The target is a YbjN domain-containing protein from Glycomyces.

Target sequence: MSWTDLVHETEGLLAAFQGRPPSLEAVAIHQVSVNADGWEVRVRFDLREFPAQPPAKWATRYANTVQLDLGLGNLSRLAVTGVLRPVGPGRITIGGDRVNGIELAVAAGDFRVEAFGEVAMLRSLSAYLRGAGCFD

Starting minibinder: EPERVIRERFTQPAPGGEEVEATLTIRILGNRVEVELEPERRSRSSRRSRRARRYFSILLDLRGRINVDIRRL

This is the structural model for those sequences.
């Protein structure tokens, strides 16, 4: 079972990766947000992996990095702790089941998110060229 | 610099269609943060507060930015 079985709206992600879900190990965590609307936590991050046969629009833009925004809604539990600073690779863990609830954990350095909610959803799927500052 | 502590109560859905109160606690010291959502077992004693629609948005950027916006709408 993959983490994509627990998350809604992953069809585009799976298509981009030729049906193989990408790993959530060694990801680059950028942002965590929490909103009253839907009682949702969202995590925005870059994948370690880039698909070998990317969608044409990513290839024509010379993208080398895939970015996701994952949301967990109808939260009943949330704890965030740690220091907000650039850190090395992080990890995201998604567990549980759609009937009894979804568990989300994020770790990056000493930064931690632990959350439990009812609905997990892929909110954003994009790609960009990382390491290409304005004209490097 | 001093620690900033924010504690706010909100109504959230519960299984079975009931609403329960939850407490949001945010502690900020420089770029160190703690955020916790704690459900309370109390009844719907805050019916008036539900009418004054509460909004919160918390953004934690790992570059060190913290944005907390708590408003009535």
């Amino acid at each position: 079972m993959s983490w994509t079985d627990l998350v809604h709206e992953t069809e585009g992600l799976l298509a981009a990766f030729q049906g193989r879900p990408p790993s959530l190990e060694a990801v680059a965590i950028h942002q965590v947000s929490v909103n009253a609307d839907g009682w949702e936590v969202r995590v925005r991050f870059d994948l370690r992996e880039f698909p070998a046969q990317p969608p044409a629009k990513w290839a024509t833009r010379y993208a080398n990095t895939v970015q996701l925004d994952l949301g967990l809604g109808n939260l009943s539990r949330l704890a965030v702790t740690g220091v907000l600073r650039p850190v090395g690779p992080g990890r995201i863990t998604i567990g549980g089941d759609r009937v009894n609830g979804i568990e989300l954990a994020v770790a990056a350095g000493d930064f931690r998110v632990e959350a439990f909610g009812e609905v997990a959803m892929l909110r954003s799927l994009s790609a960009y060229l990382r390491g290409a500052g304005c004209f490097d | 610099e001093p620690e900033r502590v924010i504690r706010e109560r909100f109504t959230q859905p519960a299984p079975g269609g009931e609403e329960v109160e939850a407490t949001l606690t945010i502690r900020i010291l420089g770029n160190r943060v703690e955020v916790e959502l704690e459900p309370e077992r109390r009844s719907r004693s805050s019916r008036r507060s539900r009418r004054a629609r509460r909004y919160f948005s918390i953004l934690l950027d790992l570059r060190g930015r913290i944005n907390v916006d708590i408003r009535r709408l």

None of these binders has been made or assayed; all structures and binding effects are predictions.

Round 1 makes F10L, I58M, L60Y and D61K. The binder's Phe10 rests on target Trp39, its Ile58 and Leu60 lie against target Val34 and Leu84, and its Asp61 is peripheral. The set is expected to reduce affinity sharply. No reliable bound arrangement emerges, so no single change can be blamed.

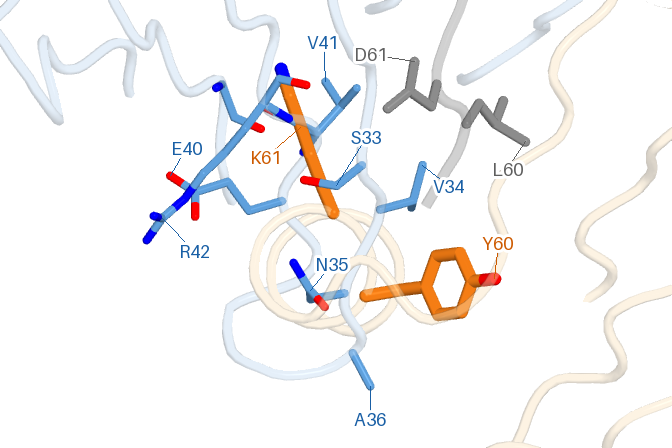
L60Y and D61K overlaid on the earlier pose, with old side chains gray, new ones orange, and target residues including Ser33, Val34 and Asn35 blue. In every panel, a dashed line is a polar contact in that particular model; the description keeps to bonds found in a majority of the models.

Round 2 returns to the start with Q12F, Y55F, S57R and I58L. The binder's Gln12 and Ser57 hydrogen-bond to the target's Leu75 backbone and Asn35, respectively; Tyr55 grazes target Ala36, and Ile58 covers target Val34. A large loss of affinity is predicted, with no dependable docking. Lost hydrogen bonds could contribute, though the changes cannot be separated.

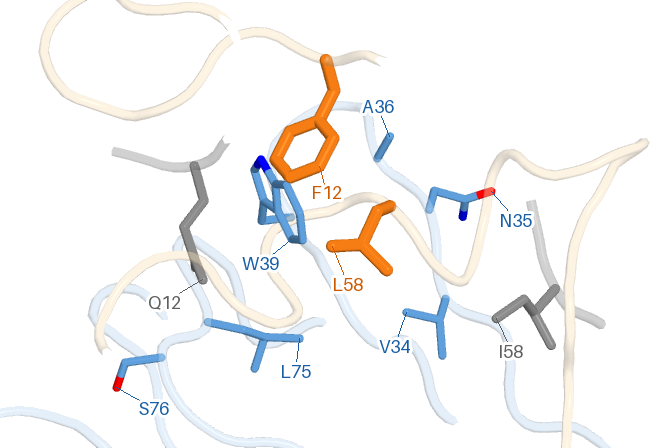
I58L and Q12F overlaid on the earlier pose, near target Val34, Trp39 and Leu75.

Round 3 combines R32K, Y55T, L59F and L60F. The binder's Arg32 leans on target Val83, Tyr55 skims target Ala36, and Leu59 and Leu60 meet target Gln31 and Leu84. This is expected to reduce affinity greatly. The complex becomes uncertain, perhaps because strand 4 accommodates the added rings poorly.

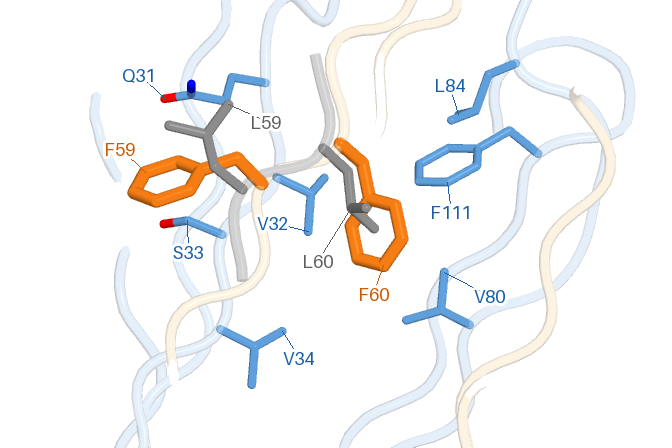
L60F and L59F with target Gln31, Val32, Val80 and Leu84.

Round 4 tries N31R in a binder loop, where Asn31 hydrogen-bonds to the backbone of target Leu84. The change is expected to enhance affinity and joins the working design. Arginine keeps those bonds and also nestles against that leucine, suggesting that its longer aliphatic stem supplies useful nonpolar contact.

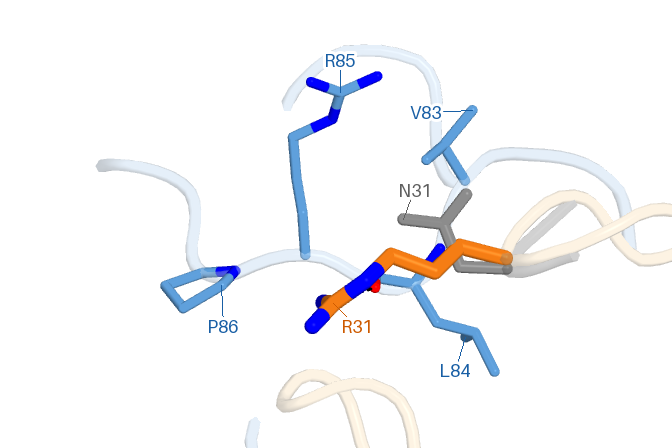
N31R beside target Val83, Leu84, Arg85 and Pro86.

Round 5 takes L60F alone. The binder's Leu60 pairs its backbone with target Val32 and touches target Leu84. Predicted affinity falls, so leucine stays. The ring adds contact with target Val32 and Val80, but binder Ser57 loses its hydrogen bond to target Asn35. The extra bulk probably displaces the strand enough to outweigh the added packing.

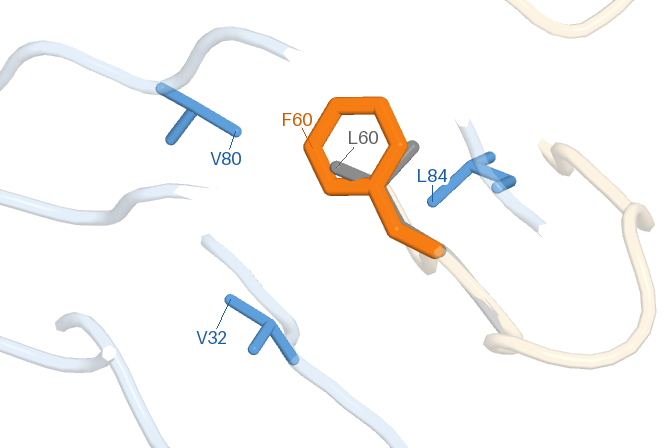
L60F among target Val32, Val80 and Leu84.

Round 6 brings A22L, R32M, E36D and R63M. The binder's Ala22 touches target Trp39 and its Arg32 forms a salt bridge with target Asp110, while its Glu36 and Arg63 hardly reach the target. Affinity is expected to drop steeply, and the binder finds no convincing placement. Methionine cannot make the salt bridge, which is one possible cause among several.

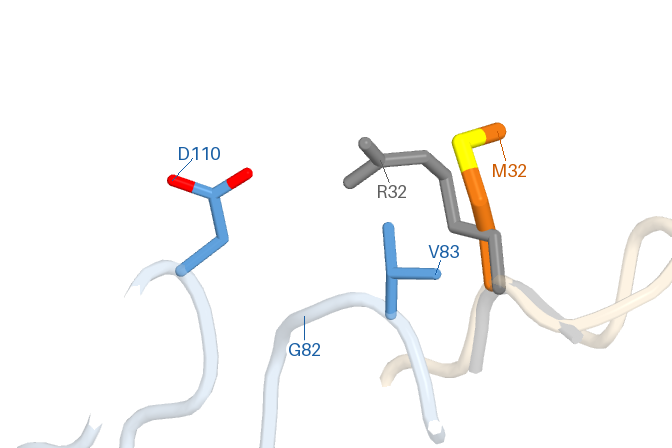
R32M near target Gly82, Val83 and Asp110.

Round 7 makes F10V, Q12Y, R32S and F56I. The binder's Phe10, Gln12 and Phe56 gather around target Trp39, while Arg32 engages target Val83 and Asp110. The combination is expected to reduce affinity severely. The binder sits differently: its Val10 has no steady partner, Tyr12 meets target Arg85, Pro86 and Val87, and Ile56 pairs with target Gly82. Dismantling the cluster around the tryptophan may remove an anchor for the original orientation.

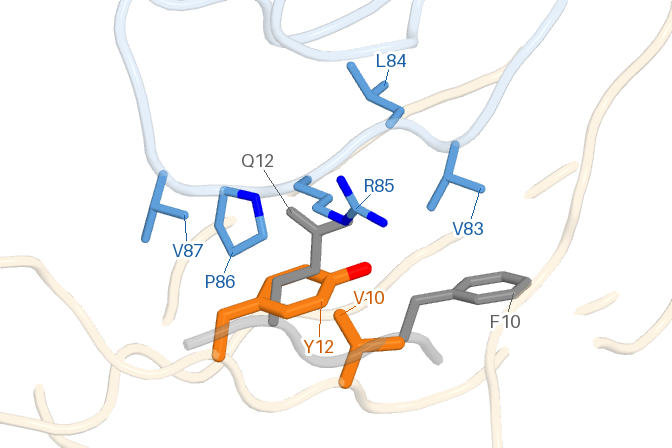
Q12Y and F10V, with the old binder overlaid on the new pose, near target Arg85, Pro86 and Val87.

Round 8 tests S57N, replacing a serine that hydrogen-bonds to target Asn35. Predicted affinity is essentially unchanged, and serine is retained. Asparagine rests against the same partner without the bond, apparently an even trade between small polar side chains.

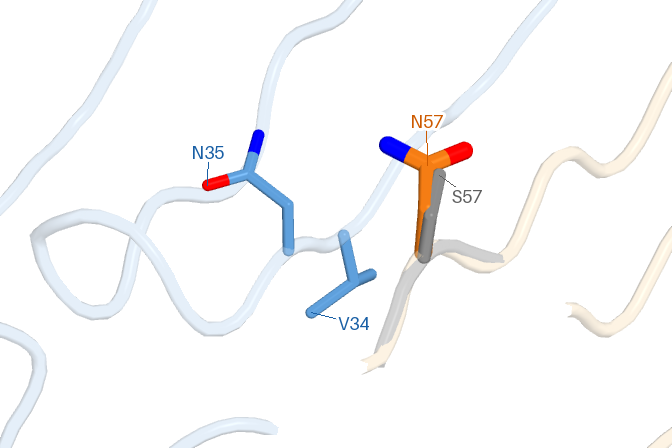
S57N beside target Val34 and Asn35.

Round 9 combines T11V, V35E, F56T and R63L. The binder's Val35 lies against target Val80, its Phe56 spans target Val34 through Ala36 plus Trp39, and its Thr11 and Arg63 make only glancing contact. Much weaker binding is predicted, without a trustworthy complex. Placing a carboxylate against valine and removing a broad aromatic contact are both plausible costs.

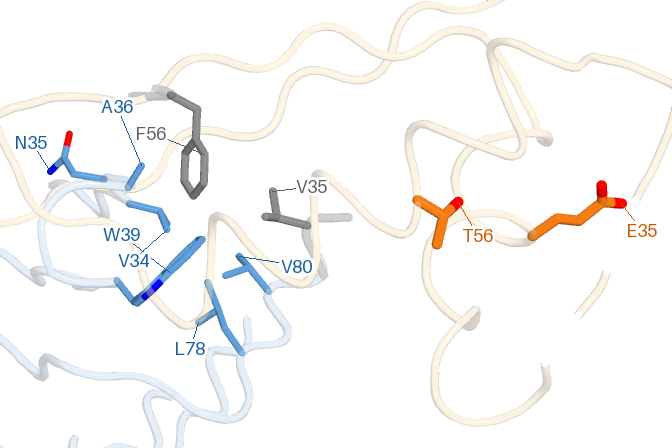
F56T and V35E overlaid on the earlier pose, with target Val34, Trp39 and Val80.

Round 10 isolates R63L, in a loop where the arginine just brushes target Leu84 and Pro86. Even alone, it is expected to reduce affinity sharply, leaving the binding mode unresolved. The contacts do not explain this. It does mean that losing binder Arg63 could account for round 9, and perhaps round 6, whatever the accompanying changes do.

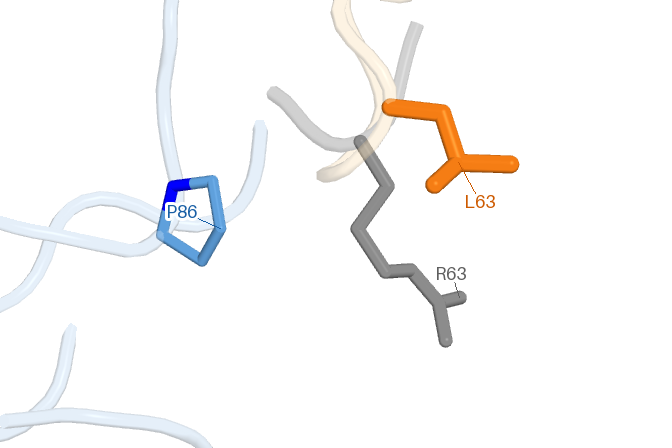
R63L near target Pro86.

Round 11 makes I66G on strand 5, where the isoleucine presses against target Leu84. A large fall in affinity is expected. Glycine scarcely reaches that leucine, and although some contacts appear elsewhere, binder Arg32 leaves target Val83 and binder Phe56 leaves target Val34 and Asn35. Removing the side chain likely opens a cavity and loosens the strand.

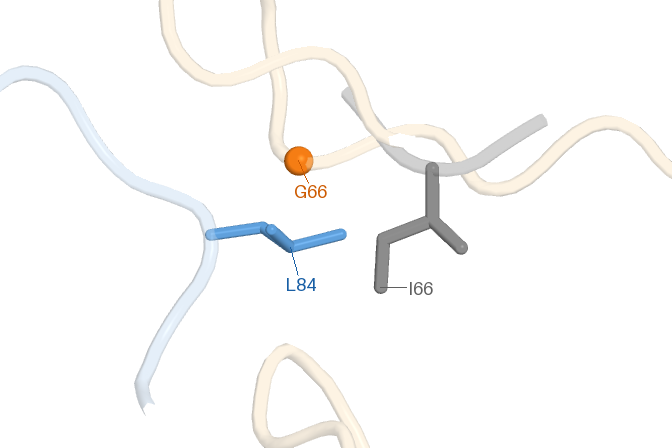
I66G beside target Leu84, with the old binder overlaid on the new pose.

Round 12 tries L62Q. The binder's Leu62 tucks among target Ile29, His30, Leu84 and Phe111, with backbone bonds to target His30 and Arg85. The change is expected to reduce affinity greatly, and no credible docking remains. A polar amide would probably shed water in this largely hydrophobic pocket without adequate compensation.

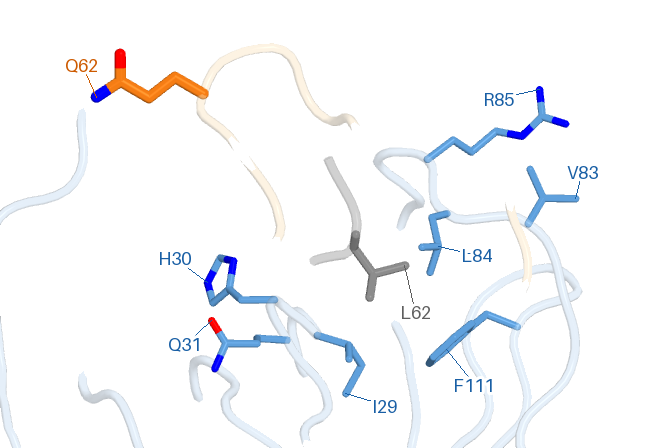
L62Q overlaid on the earlier pose, among target Ile29, His30, Leu84 and Phe111.

Round 13 replaces the same pocket-filling leucine through L62Y. Predicted affinity again falls far below that of the working design, with no settled placement. Tyrosine is bulkier and carries a hydroxyl, so the two substitutions together suggest a pocket suited to a compact, nonpolar side chain.

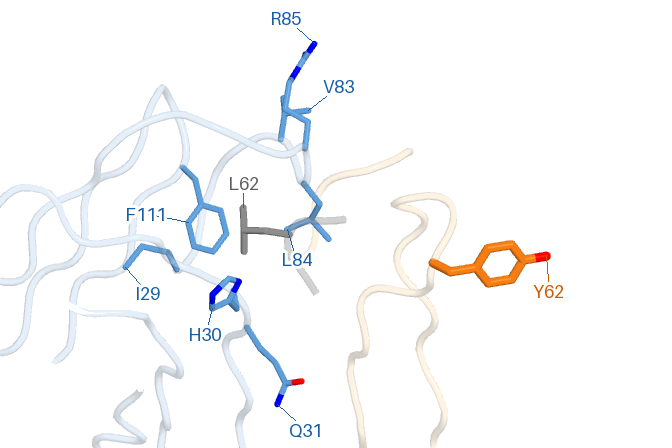
L62Y overlaid on the earlier pose, among target Ile29, His30, Leu84 and Phe111.

Round 14 introduces F10D, I58P, L59E and D61R. The binder's Phe10 contacts target Trp39, Ile58 pairs with target Val34, Leu59 touches target Gln31, and its Asp61 sits at the margin. These changes are expected to reduce affinity drastically, and the complex is poorly defined. Proline is a natural suspect because it lacks the amide hydrogen used in strand pairing, but its effect is not isolated.

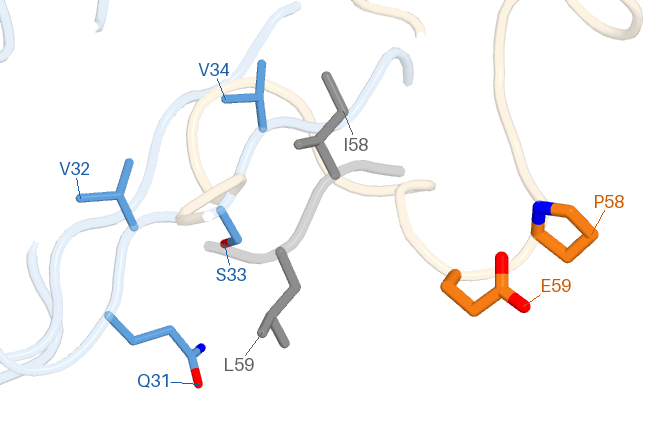
I58P and L59E overlaid on the earlier pose, along target Gln31 through Val34.

Round 15 makes V35I, where the valine meets target Val80 through both backbone and side chain. Affinity is expected to hold about level, and valine stays. Isoleucine preserves both interactions, so the site seems to tolerate another methyl group. New contacts elsewhere, including a salt bridge from binder Arg41 to target Glu118, bring no clear benefit.

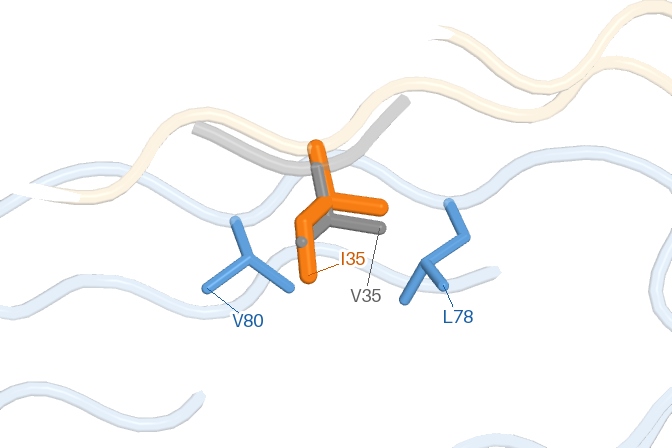
V35I beside target Leu78 and Val80.

Round 16 combines E34H, P39V, F56L and L59V. The binder's Glu34 grazes target Val80 and Thr81, Pro39 touches target Ser76, Phe56 spans target Val34 through Ala36 plus Trp39, and Leu59 meets target Gln31. The set is expected to enhance affinity and is carried forward.

The binder's His34 now rests on target Thr81, while its Val39 contacts target Trp39, Leu75 and Ser76 and gains a backbone bond to that serine. Binder Val59 keeps its partner, and Leu60 reaches target Val80. In exchange, Leu56 retains only packing against target Ala36, Gln12 releases target Trp39, and Ser57 loses its bond to target Asn35. Replacing proline plausibly extends the strand pairing, though no one change can take the credit.

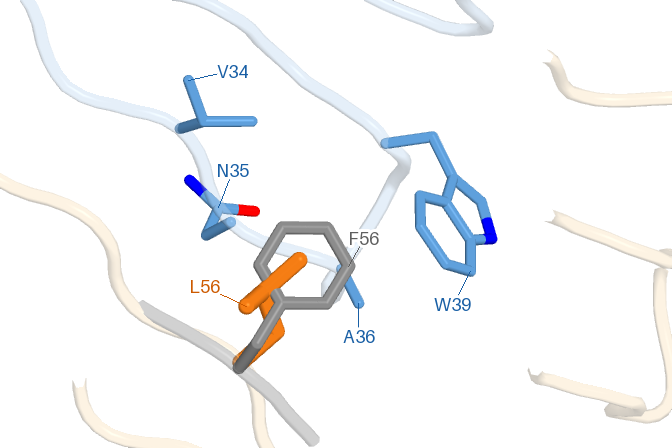
F56L with target Val34, Asn35, Ala36 and Trp39.

The best design overall carries N31R, E34H, P39V, F56L and L59V, and its interface is modelled with confidence: EPERVIRERFTQPAPGGEEVEATLTIRILGRRVHVELEVERRSRSSRRSRRARRYLSIVLDLRGRINVDIRRL

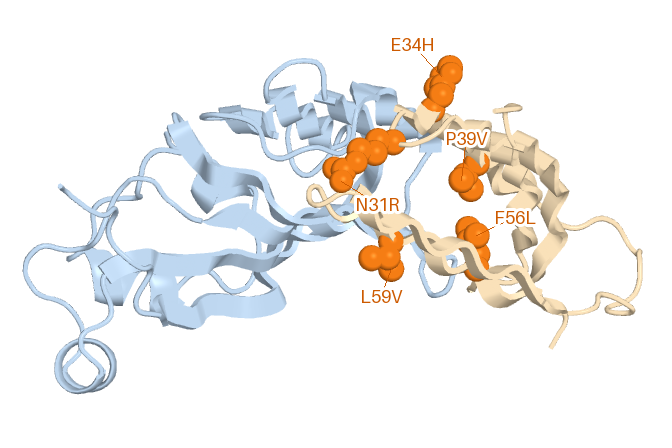
The whole final complex, with the target pale blue, the binder pale orange, and side chains that differ from the start as orange spheres.

The predictions favor a binder that pairs backbones with two target strands: binder strand 3 runs along target Ser76 to Gly82, and strand 4 along target His30 to Val34. Aliphatic side chains suit these seams, with valine at binder positions 33 and 39, valine or isoleucine at 35, isoleucine at 58, and leucine at 37 and 60. Target Leu84 is best surrounded by the binder's Arg31, Val33, Leu60, Leu62 and Ile66. Target Trp39 stays covered by nonpolar groups, including binder Phe10, Leu37 and Val39, although an aromatic ring at binder position 56 is not essential.

On the binder, the predictions also favor keeping Arg63 despite its sparse contacts and, less certainly, Arg32 opposite target Asp110. They disfavor an aromatic residue at 60, a polar or bulky one at 62, and glycine at 66. Proline within the paired strands is probably best avoided too, though that inference rests on combined changes.